Fitting an antibody Fv to a Vibrio DUF6538 domain

A surface that mixes lysines and arginine with a proline-containing turn and exposed hydrophobic side chains poses an awkward chemical problem. A binder must cover the nonpolar parts while replacing the water it strips from nearby charges and backbone groups. Here the surface belonged to a DUF6538 domain-containing protein from Vibrio, and the binder was an antibody Fv. Every structure and binding outcome below was computed rather than measured.

Target sequence: MYLFKHPSSVYYTRVNFPSSLQKKGYPTEKRISLLTKERKLAIIRNLEMTAHLKGLFIDLLKDPDMDFYTCSTSIVVVN

Starting Fv, numbered sequentially along each chain: VH: QVQLQESGPGLVKPSETLSLTCTVSGGSISFSDSEWTWIRQSPGKGLEWIGHIIGEEVTYYNPSLKSRLTISIDTSKTQFSLKLSSVTAADTAIYYCVRISSDTMKLIWGQGTMVTVSS VL: DIQMTQSPSSLSASVGDRVTITCQASQDIGDDLNWYQQKPGKAPKLLIYDATSLQTGVPSRFSGSGSGTDFTFTISSLQPEDIATYFCQHTYGDTSAFGGGTKVEIK

This is the structural model for those sequences.
């Protein structure tokens, strides 16, 4: 599980890029805010973000025109 | 190196609005990956947390200040701001802005700015 | 509203002494507690987060323990450069608050 907490108690996802993407110039890891201090919500958002990013990694390997930094990695915050 | 600097009037009259700006320099910042906090410190109250923004959207306020308080980010000017209305002598303090980035988990503090509320 | 009660408000100790500072939260805050050091004229510096985790670059003589409502900060062997005021801070839920501080002096 790649969930971690800042000193503010805000939760983040840490994602490791596959070695195949690192060879294309991507960094070793990326850290993305889950926009919450609530652990139960952070666990849910971490699962959703992890699944989304794994799908993006597959697409990035297949499509040479695609770039990770132009894809949406934001959590949609609802009331 | 990223640096934070608080700015605003050092003297504010009672009942007026205190307005402070935290300006960021010395590097490129991702606001969506950052957390921003205002903290103040006075001899009478010690350290007091004022409010916190996560990324650009999620905002938390100290309940005792919430009715008088707005904090905000302007990404185009690279600024983090505080407005506190209806000030009294109890609002006299050193005001700090603080940043945490996703990359380092380190807190970067501004130098602090003294605000005095006096007639 | 979560109150943080920090003890003592001041202490004097000799170089090499073990120093212990406590914070008590008015309700269960899990591990959401930080410890800061502040020297005169400077902003506070984070030493310990999540009750027990040492921030990068902080000497190992500093430590934290506890969870729930009762928390302890320890300097295992006081050094001259440790003269400062120390604060706890909770980060539980939608708010945050600091303890009243502990001024540490060398005898």

At the start, both chains surrounded the target turn running from Lys5 to Ser9, while the heavy chain also reached target Tyr12, Lys30, Leu35 and Lys37. Each mutant was compared with the parent sequence, meaning the best design up to that point.

The first mutant combined heavy Ile54Leu/Ile100Pro with light Asp50His. Heavy Ile54 had rested on target Val10 and Leu35, heavy Ile100 on target His6, and light Asp50 had paired with target Lys5. Computed binding went up, and this became the parent sequence. Leucine and proline kept the same partners, while histidine lay against target Lys5 and hydrogen-bonded to the backbone of Lys5 and His6. Heavy Thr104 and light Thr91 gained backbone hydrogen bonds to target Arg31 and Lys37, respectively. Gripping the turn's backbone may have helped, though no edit was isolated.

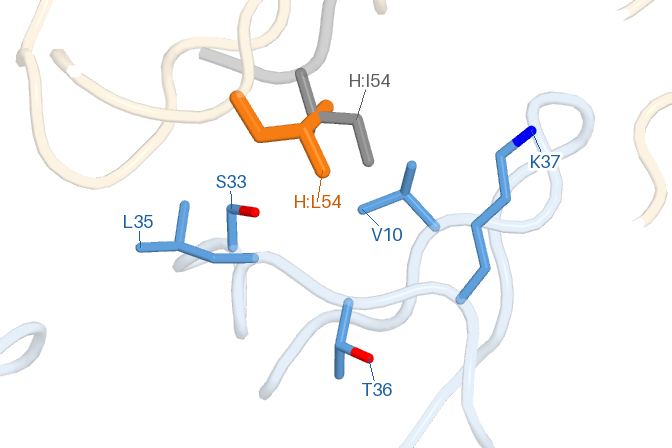
Heavy Ile54Leu, with the old side chain gray, the new one orange, and target residues including Val10 and Leu35 blue. These views use one predicted model apiece and draw its polar contacts as dashes; the text counts only contacts that most of the models share.

Heavy Ser101Met came with light Asp32Glu/Tyr49Thr. The serine had no lasting contact, the aspartate engaged target Lys5 and Ser9, and the tyrosine covered target Pro7. This mutant ranked far worse. Methionine found no partner and both light positions kept theirs, but the recently gained bonds to target Arg31 and Lys37 disappeared. Threonine may have covered proline less well than an aromatic ring.

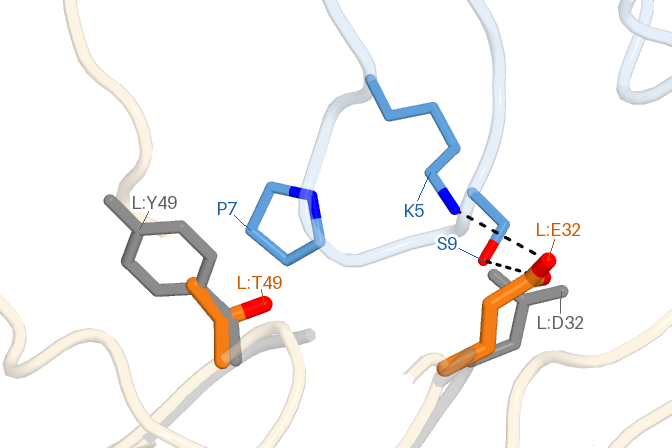
Light Asp32Glu/Tyr49Thr with target Lys5, Pro7 and Ser9.

Heavy Ser32Tyr and light Thr91Asp replaced a serine that paired backbones with target Ser33 and a threonine that touched target Ser8 and hydrogen-bonded to Ser9 and Lys37. The pair came out behind in the prediction. Tyrosine leaned on target Ile32 and aspartate formed a salt bridge with Lys37, apparently too little to repay the lost backbone pairing and side-chain bond to Ser9.

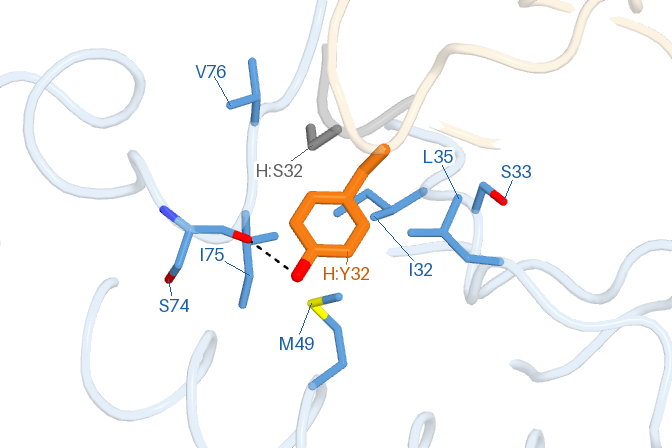
Heavy Ser32Tyr near target Ile32, Ser33 and Leu35.

Next, heavy Phe31Leu changed a residue without a steady partner, and light Tyr49Trp enlarged the ring over target Pro7. Computed binding went down. Tryptophan still met the proline, but light Thr91 lost its backbone bond to target Ser9, so the larger ring may have nudged the turn.

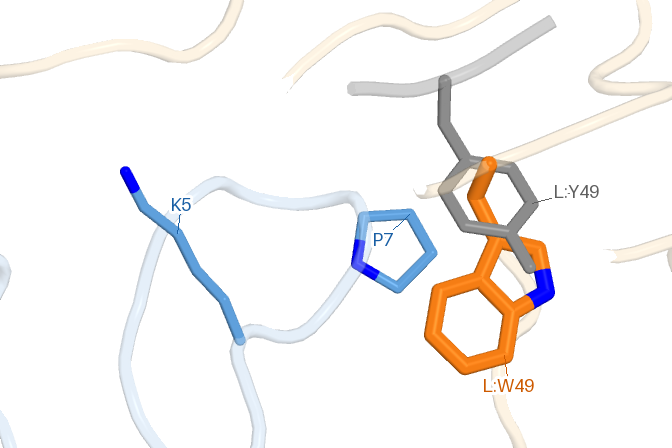
Light Tyr49Trp beside target Lys5 and Pro7.

Heavy His52Phe and light Asp31Glu altered a histidine that grazed target Val10 and Lys37 and an aspartate paired with target Lys5. The ranking hardly moved, and the parent sequence stayed. Phenylalanine settled against Val10 and Lys37, while glutamate let go of Lys5 and light His50 lost its bond to that residue's backbone. Better packing plausibly offset the polar losses.

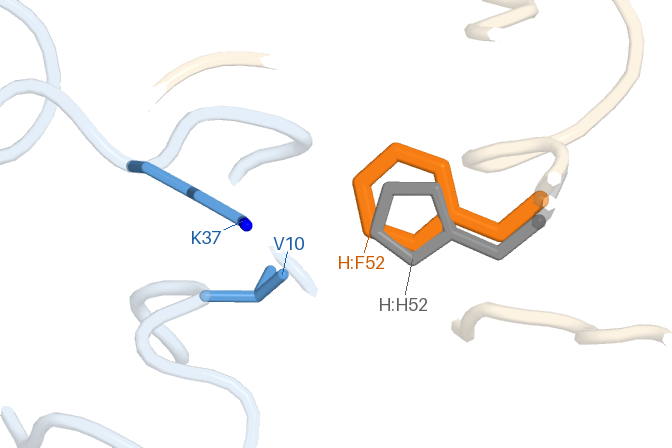
Heavy His52Phe with target Val10 and Lys37.

Heavy Asp33Leu and light Tyr49Leu put leucines in place of the acid paired with target Lys30 and the ring on target Pro7. The mutant ranked worse. Heavy Leu33 touched target Ile32, Thr73 and Ile75 and paired backbones with Ser33, while light Leu49 stayed on the proline. The added packing probably could not make up for losing the salt bridge, the ring, or both.

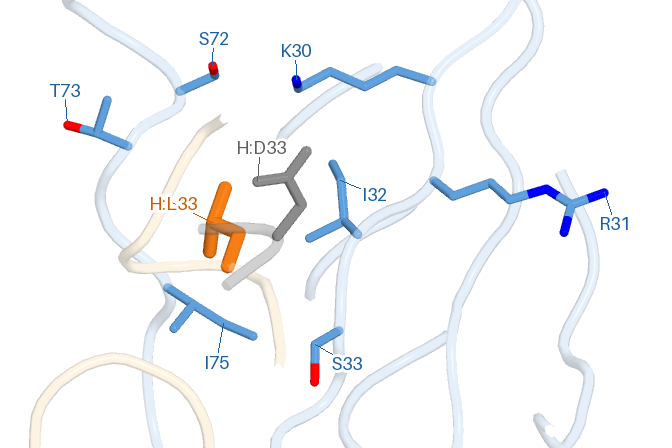
Heavy Asp33Leu among target Lys30, Ile32, Thr73 and Ile75.

Heavy Lys106Gln/Leu107Phe lay in CDR-H3, where the lysine brushed target His6 and the leucine rested against it. This mutant came out ahead in the prediction and became the parent sequence. Glutamine made a backbone hydrogen bond to His6, and phenylalanine spread across target His6, Pro7 and Ser8. A broad, flat ring likely suited the turn, although the two edits were not separated.

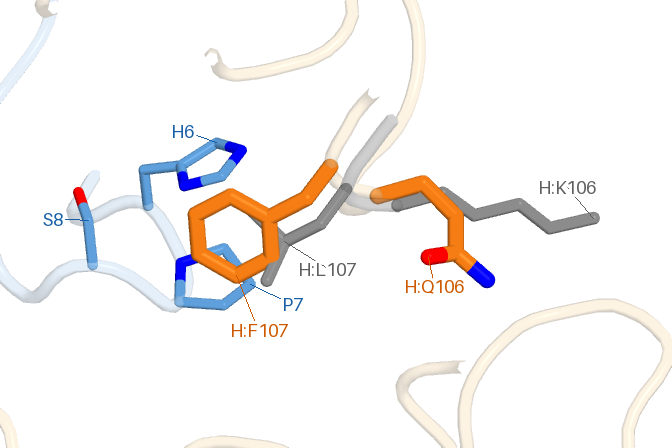
Heavy Lys106Gln/Leu107Phe with target His6, Pro7 and Ser8.

Heavy Met105Trp and light His50Trp replaced the methionine on target Phe4 and Pro7 and the histidine holding the backbone of target Lys5 and His6. Computed binding fell. Heavy Trp105 spanned target Phe4 through Pro7, but light Trp50 merely lay against Lys5, and heavy Asp33 lost its salt bridge. Extra bulk seemed a poor exchange for well-placed polar contacts.

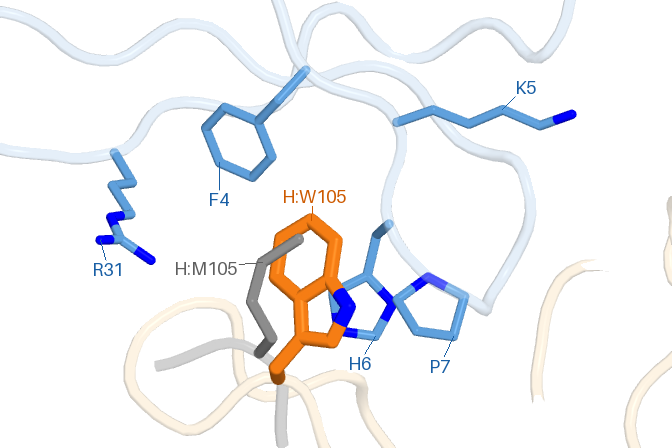
Heavy Met105Trp alongside target Phe4, Lys5, His6 and Pro7.

In heavy Ser34Thr/Ser102Lys, the first serine had skimmed target Tyr12, Ser33 and Leu35, and the second target Arg31. The prediction came out about level, and neither edit was kept. Both new residues made the same glancing contacts, suggesting some room at these positions.

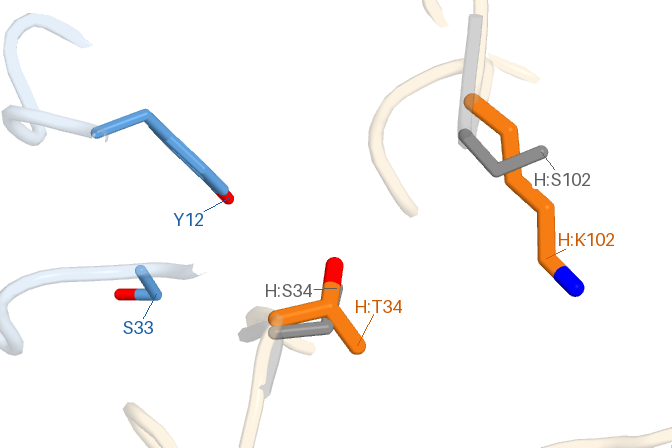
Heavy Ser34Thr/Ser102Lys with target Tyr12 and Ser33.

Heavy Ser32Asp/Leu54Val changed a serine now loosely touching target Leu35, Thr73 and Val76, and the leucine on target Leu35. It ranked worse. Aspartate only brushed target Ile32 and Ser33, and valine stayed on Leu35. Heavy Phe31 gained contacts, but heavy Asp33 lost its packing on target Ile32 and backbone pairing with Ser33, suggesting that CDR-H1 had loosened from that strand.

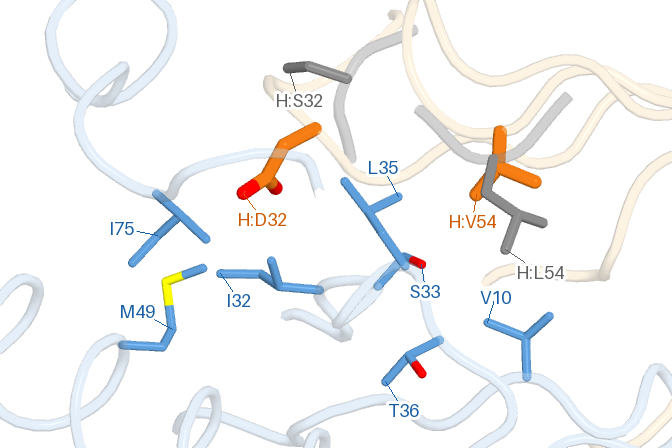
Heavy Ser32Asp/Leu54Val near target Ile32, Ser33 and Leu35.

Heavy Pro100Val/Phe107Ile was combined with light Asn34Phe. The proline had touched target His6, the phenylalanine had covered His6 through Ser8, and the asparagine had hydrogen-bonded to the backbone of target Pro7. Computed binding went down sharply. Valine scarcely reached His6, isoleucine lost contact, and light Phe34 touched Pro7 without the hydrogen bond. The Fv shifted on the target, probably because several supports for the turn went at once.

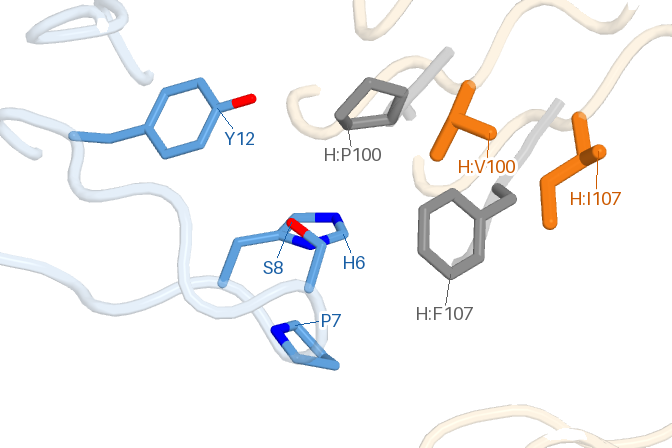
Heavy Pro100Val/Phe107Ile with target His6, Pro7 and Ser8.

Heavy Ser34Thr/Glu35Phe came with light Thr95Asn. The glutamate had hydrogen-bonded to target Ser8 and Tyr12 and touched Val10, whereas the serine only skimmed the area around target Tyr12 and the threonine target Lys37. The mutant came out behind in the prediction. Heavy Phe35 contacted target His6, Ser8, Val10 and Tyr12, heavy Thr34 bonded to Tyr12, and light Asn95 remained peripheral. Heavy Phe107 lost target Pro7 and Ser8. Since heavy Ser34Thr had been tolerated earlier, removing the carboxylate that served the target's hydroxyls was the likelier cause.

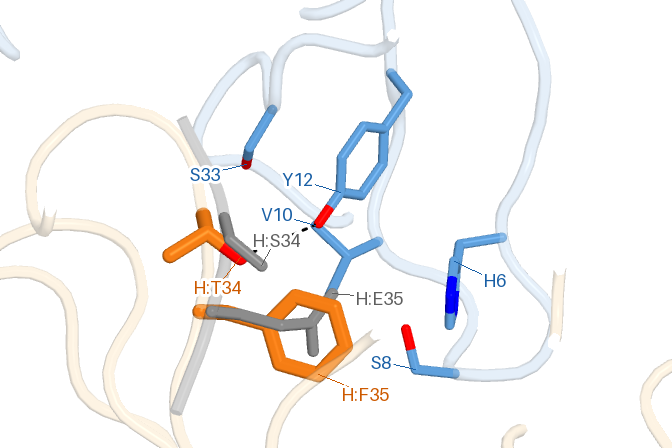
Heavy Ser34Thr/Glu35Phe with target His6, Ser8, Val10 and Tyr12.

Heavy Pro100Arg/Met105Pro/Phe107Ser changed residues that together covered target Phe4 and His6 through Ser8. It ranked far worse. Arginine still lay against His6, but neither proline nor serine held any contact, and heavy Thr104 lost its bond to target Arg31. Uncovering the turn was a likely reason.

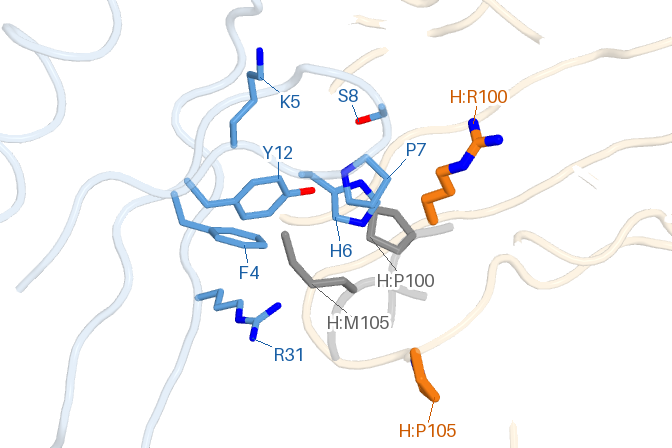
Heavy Pro100Arg/Met105Pro near target Phe4, His6 and Pro7.

Heavy Pro100Glu/Ser102Val/Phe107Trp replaced the proline on target His6, the serine near target Arg31 and the ring across the turn. Computed binding was essentially unchanged, so the parent sequence stood. The pose shifted, leaving glutamate in faint contact and tryptophan without a steady partner. Valine, however, nestled against target His6, Tyr12 and Arg31 and made a backbone bond to Arg31, while heavy His52 engaged target Lys37. These gains may have compensated.

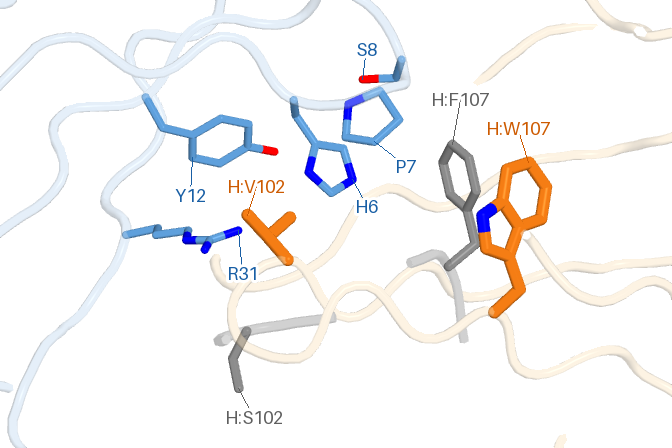
Heavy Ser102Val/Phe107Trp with target His6, Pro7, Tyr12 and Arg31.

Heavy Leu54Val and light Asp31Tyr/Tyr49Gly altered the partners of target Leu35, Lys5 and Pro7, respectively. In the prediction, this mutant fell behind. Valine kept Leu35, but neither new light-chain residue held the target, and heavy Asp33 lost its salt bridge and backbone pairing. Removing the ring from Pro7 plausibly contributed.

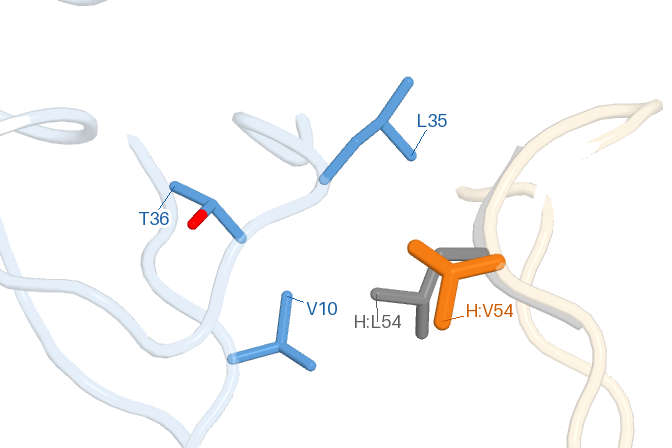
Heavy Leu54Val beside target Val10, Leu35 and Thr36.

Heavy Pro100Val and light Thr91Asp revisited the proline on target His6 and the threonine at target Ser8, Ser9 and Lys37. Computed binding dropped steeply. Valine retained His6, and aspartate formed a salt bridge with Lys37 but no longer bonded to Ser9. The heavy chain also lost its backbone pairing with target Ser33. Again, a new charge pair apparently failed to replace the hydrogen bonds, although valine may have shared the blame.

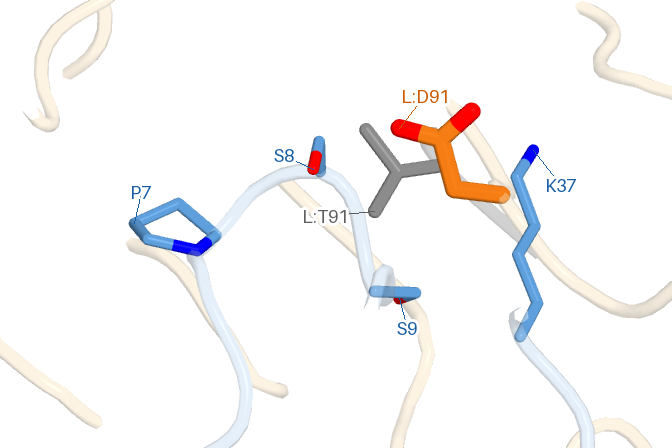
Light Thr91Asp with target Ser8, Ser9 and Lys37.

Heavy Ser32Val/Leu54Val replaced the serine near target Leu35, Thr73 and Val76 and the leucine on Leu35. The pair ranked worse. Heavy Val32 just grazed target Ser33 and heavy Val54 kept Leu35, while heavy Asp33 lost its links to target Lys30 and Ser33. Either a disturbed CDR-H1 or valine's shorter reach at heavy position 54 could have been responsible.

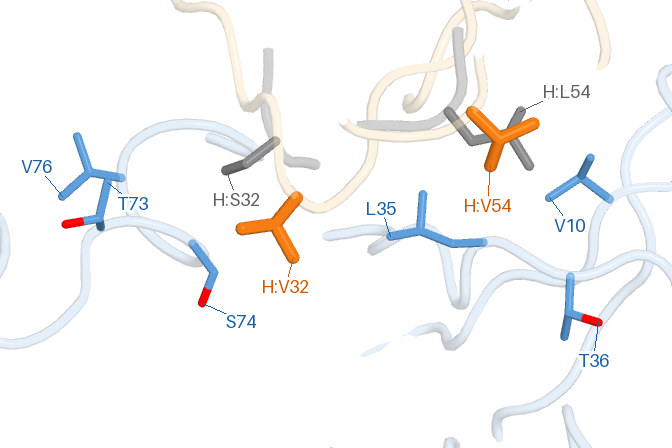
Heavy Ser32Val/Leu54Val near target Leu35, Thr73 and Val76.

Heavy Ser34Tyr and light Gln55Glu changed the serine skimming target Tyr12, Ser33 and Leu35 and a glutamine with no lasting contact. Computed binding went up, and both edits were kept. Tyrosine only brushed target Tyr12, Lys30, Arg31 and Ser33, and glutamate found no partner, so their own contacts did not explain the gain. Elsewhere, heavy Glu35 added a backbone bond to target Tyr12 and heavy His52 engaged target Lys37, while some contacts lapsed, including the light Asp31 salt bridge. A subtle resettling, or added negative charge facing a basic site, may have helped.

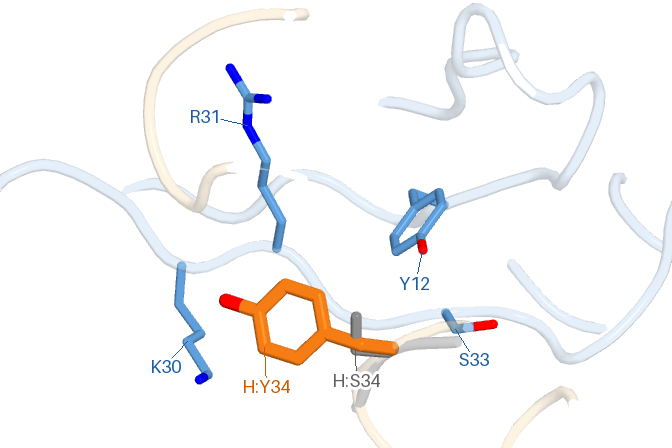
Heavy Ser34Tyr among target Tyr12, Lys30, Arg31 and Ser33.

That mutant was the best overall, carrying heavy Ser34Tyr/Ile54Leu/Ile100Pro/Lys106Gln/Leu107Phe and light Asp50His/Gln55Glu. It ranked far better than the start, and its interface was predicted with confidence.

Final Fv: VH: QVQLQESGPGLVKPSETLSLTCTVSGGSISFSDYEWTWIRQSPGKGLEWIGHILGEEVTYYNPSLKSRLTISIDTSKTQFSLKLSSVTAADTAIYYCVRPSSDTMQFIWGQGTMVTVSS VL: DIQMTQSPSSLSASVGDRVTITCQASQDIGDDLNWYQQKPGKAPKLLIYHATSLETGVPSRFSGSGSGTDFTFTISSLQPEDIATYFCQHTYGDTSAFGGGTKVEIK

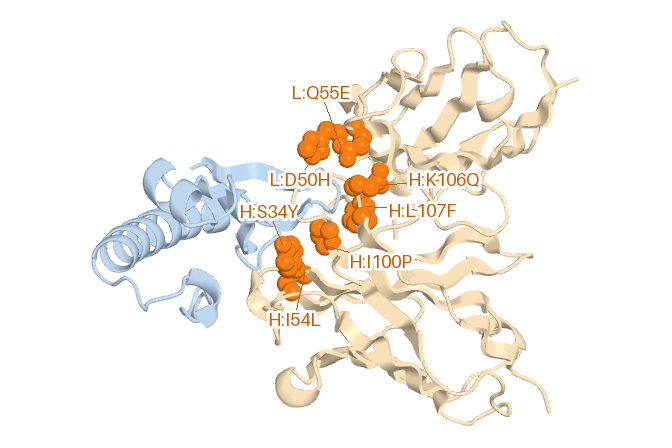
The whole final complex, with the target pale blue, the binder pale orange, and side chains that differ from the start as orange spheres.

Taken together, the predictions favored a binder that enclosed the target's His6 to Ser8 turn with nonpolar side chains: proline at heavy 100, methionine at heavy 105, phenylalanine at heavy 107 and tyrosine at light 49. Around these, they favored hydrogen-bonding partners for the turn's backbone and target Ser9, supplied by light Asn34, His50 and Thr91. Acids suited heavy 33 opposite target Lys30, light 32 opposite target Lys5, and heavy 35 between the hydroxyls of target Ser8 and Tyr12. Heavy Leu54 covered target Val10 and Leu35, heavy His52 and Tyr60 met target Lys37, and the heavy-chain backbone held target Arg31 and Ser33.

Because the edits came in groups, the cautions are inferences. Every mutant that replaced light Tyr49 or heavy Ser32, shortened heavy Leu54 to valine, or put aspartate at light 91 ranked worse. Giving up heavy Pro100 and Phe107 broke even only in a shifted pose with new packing from heavy Val102. Above all, the predictions disfavored trading the central hydrogen bonds and salt bridges for hydrophobic bulk.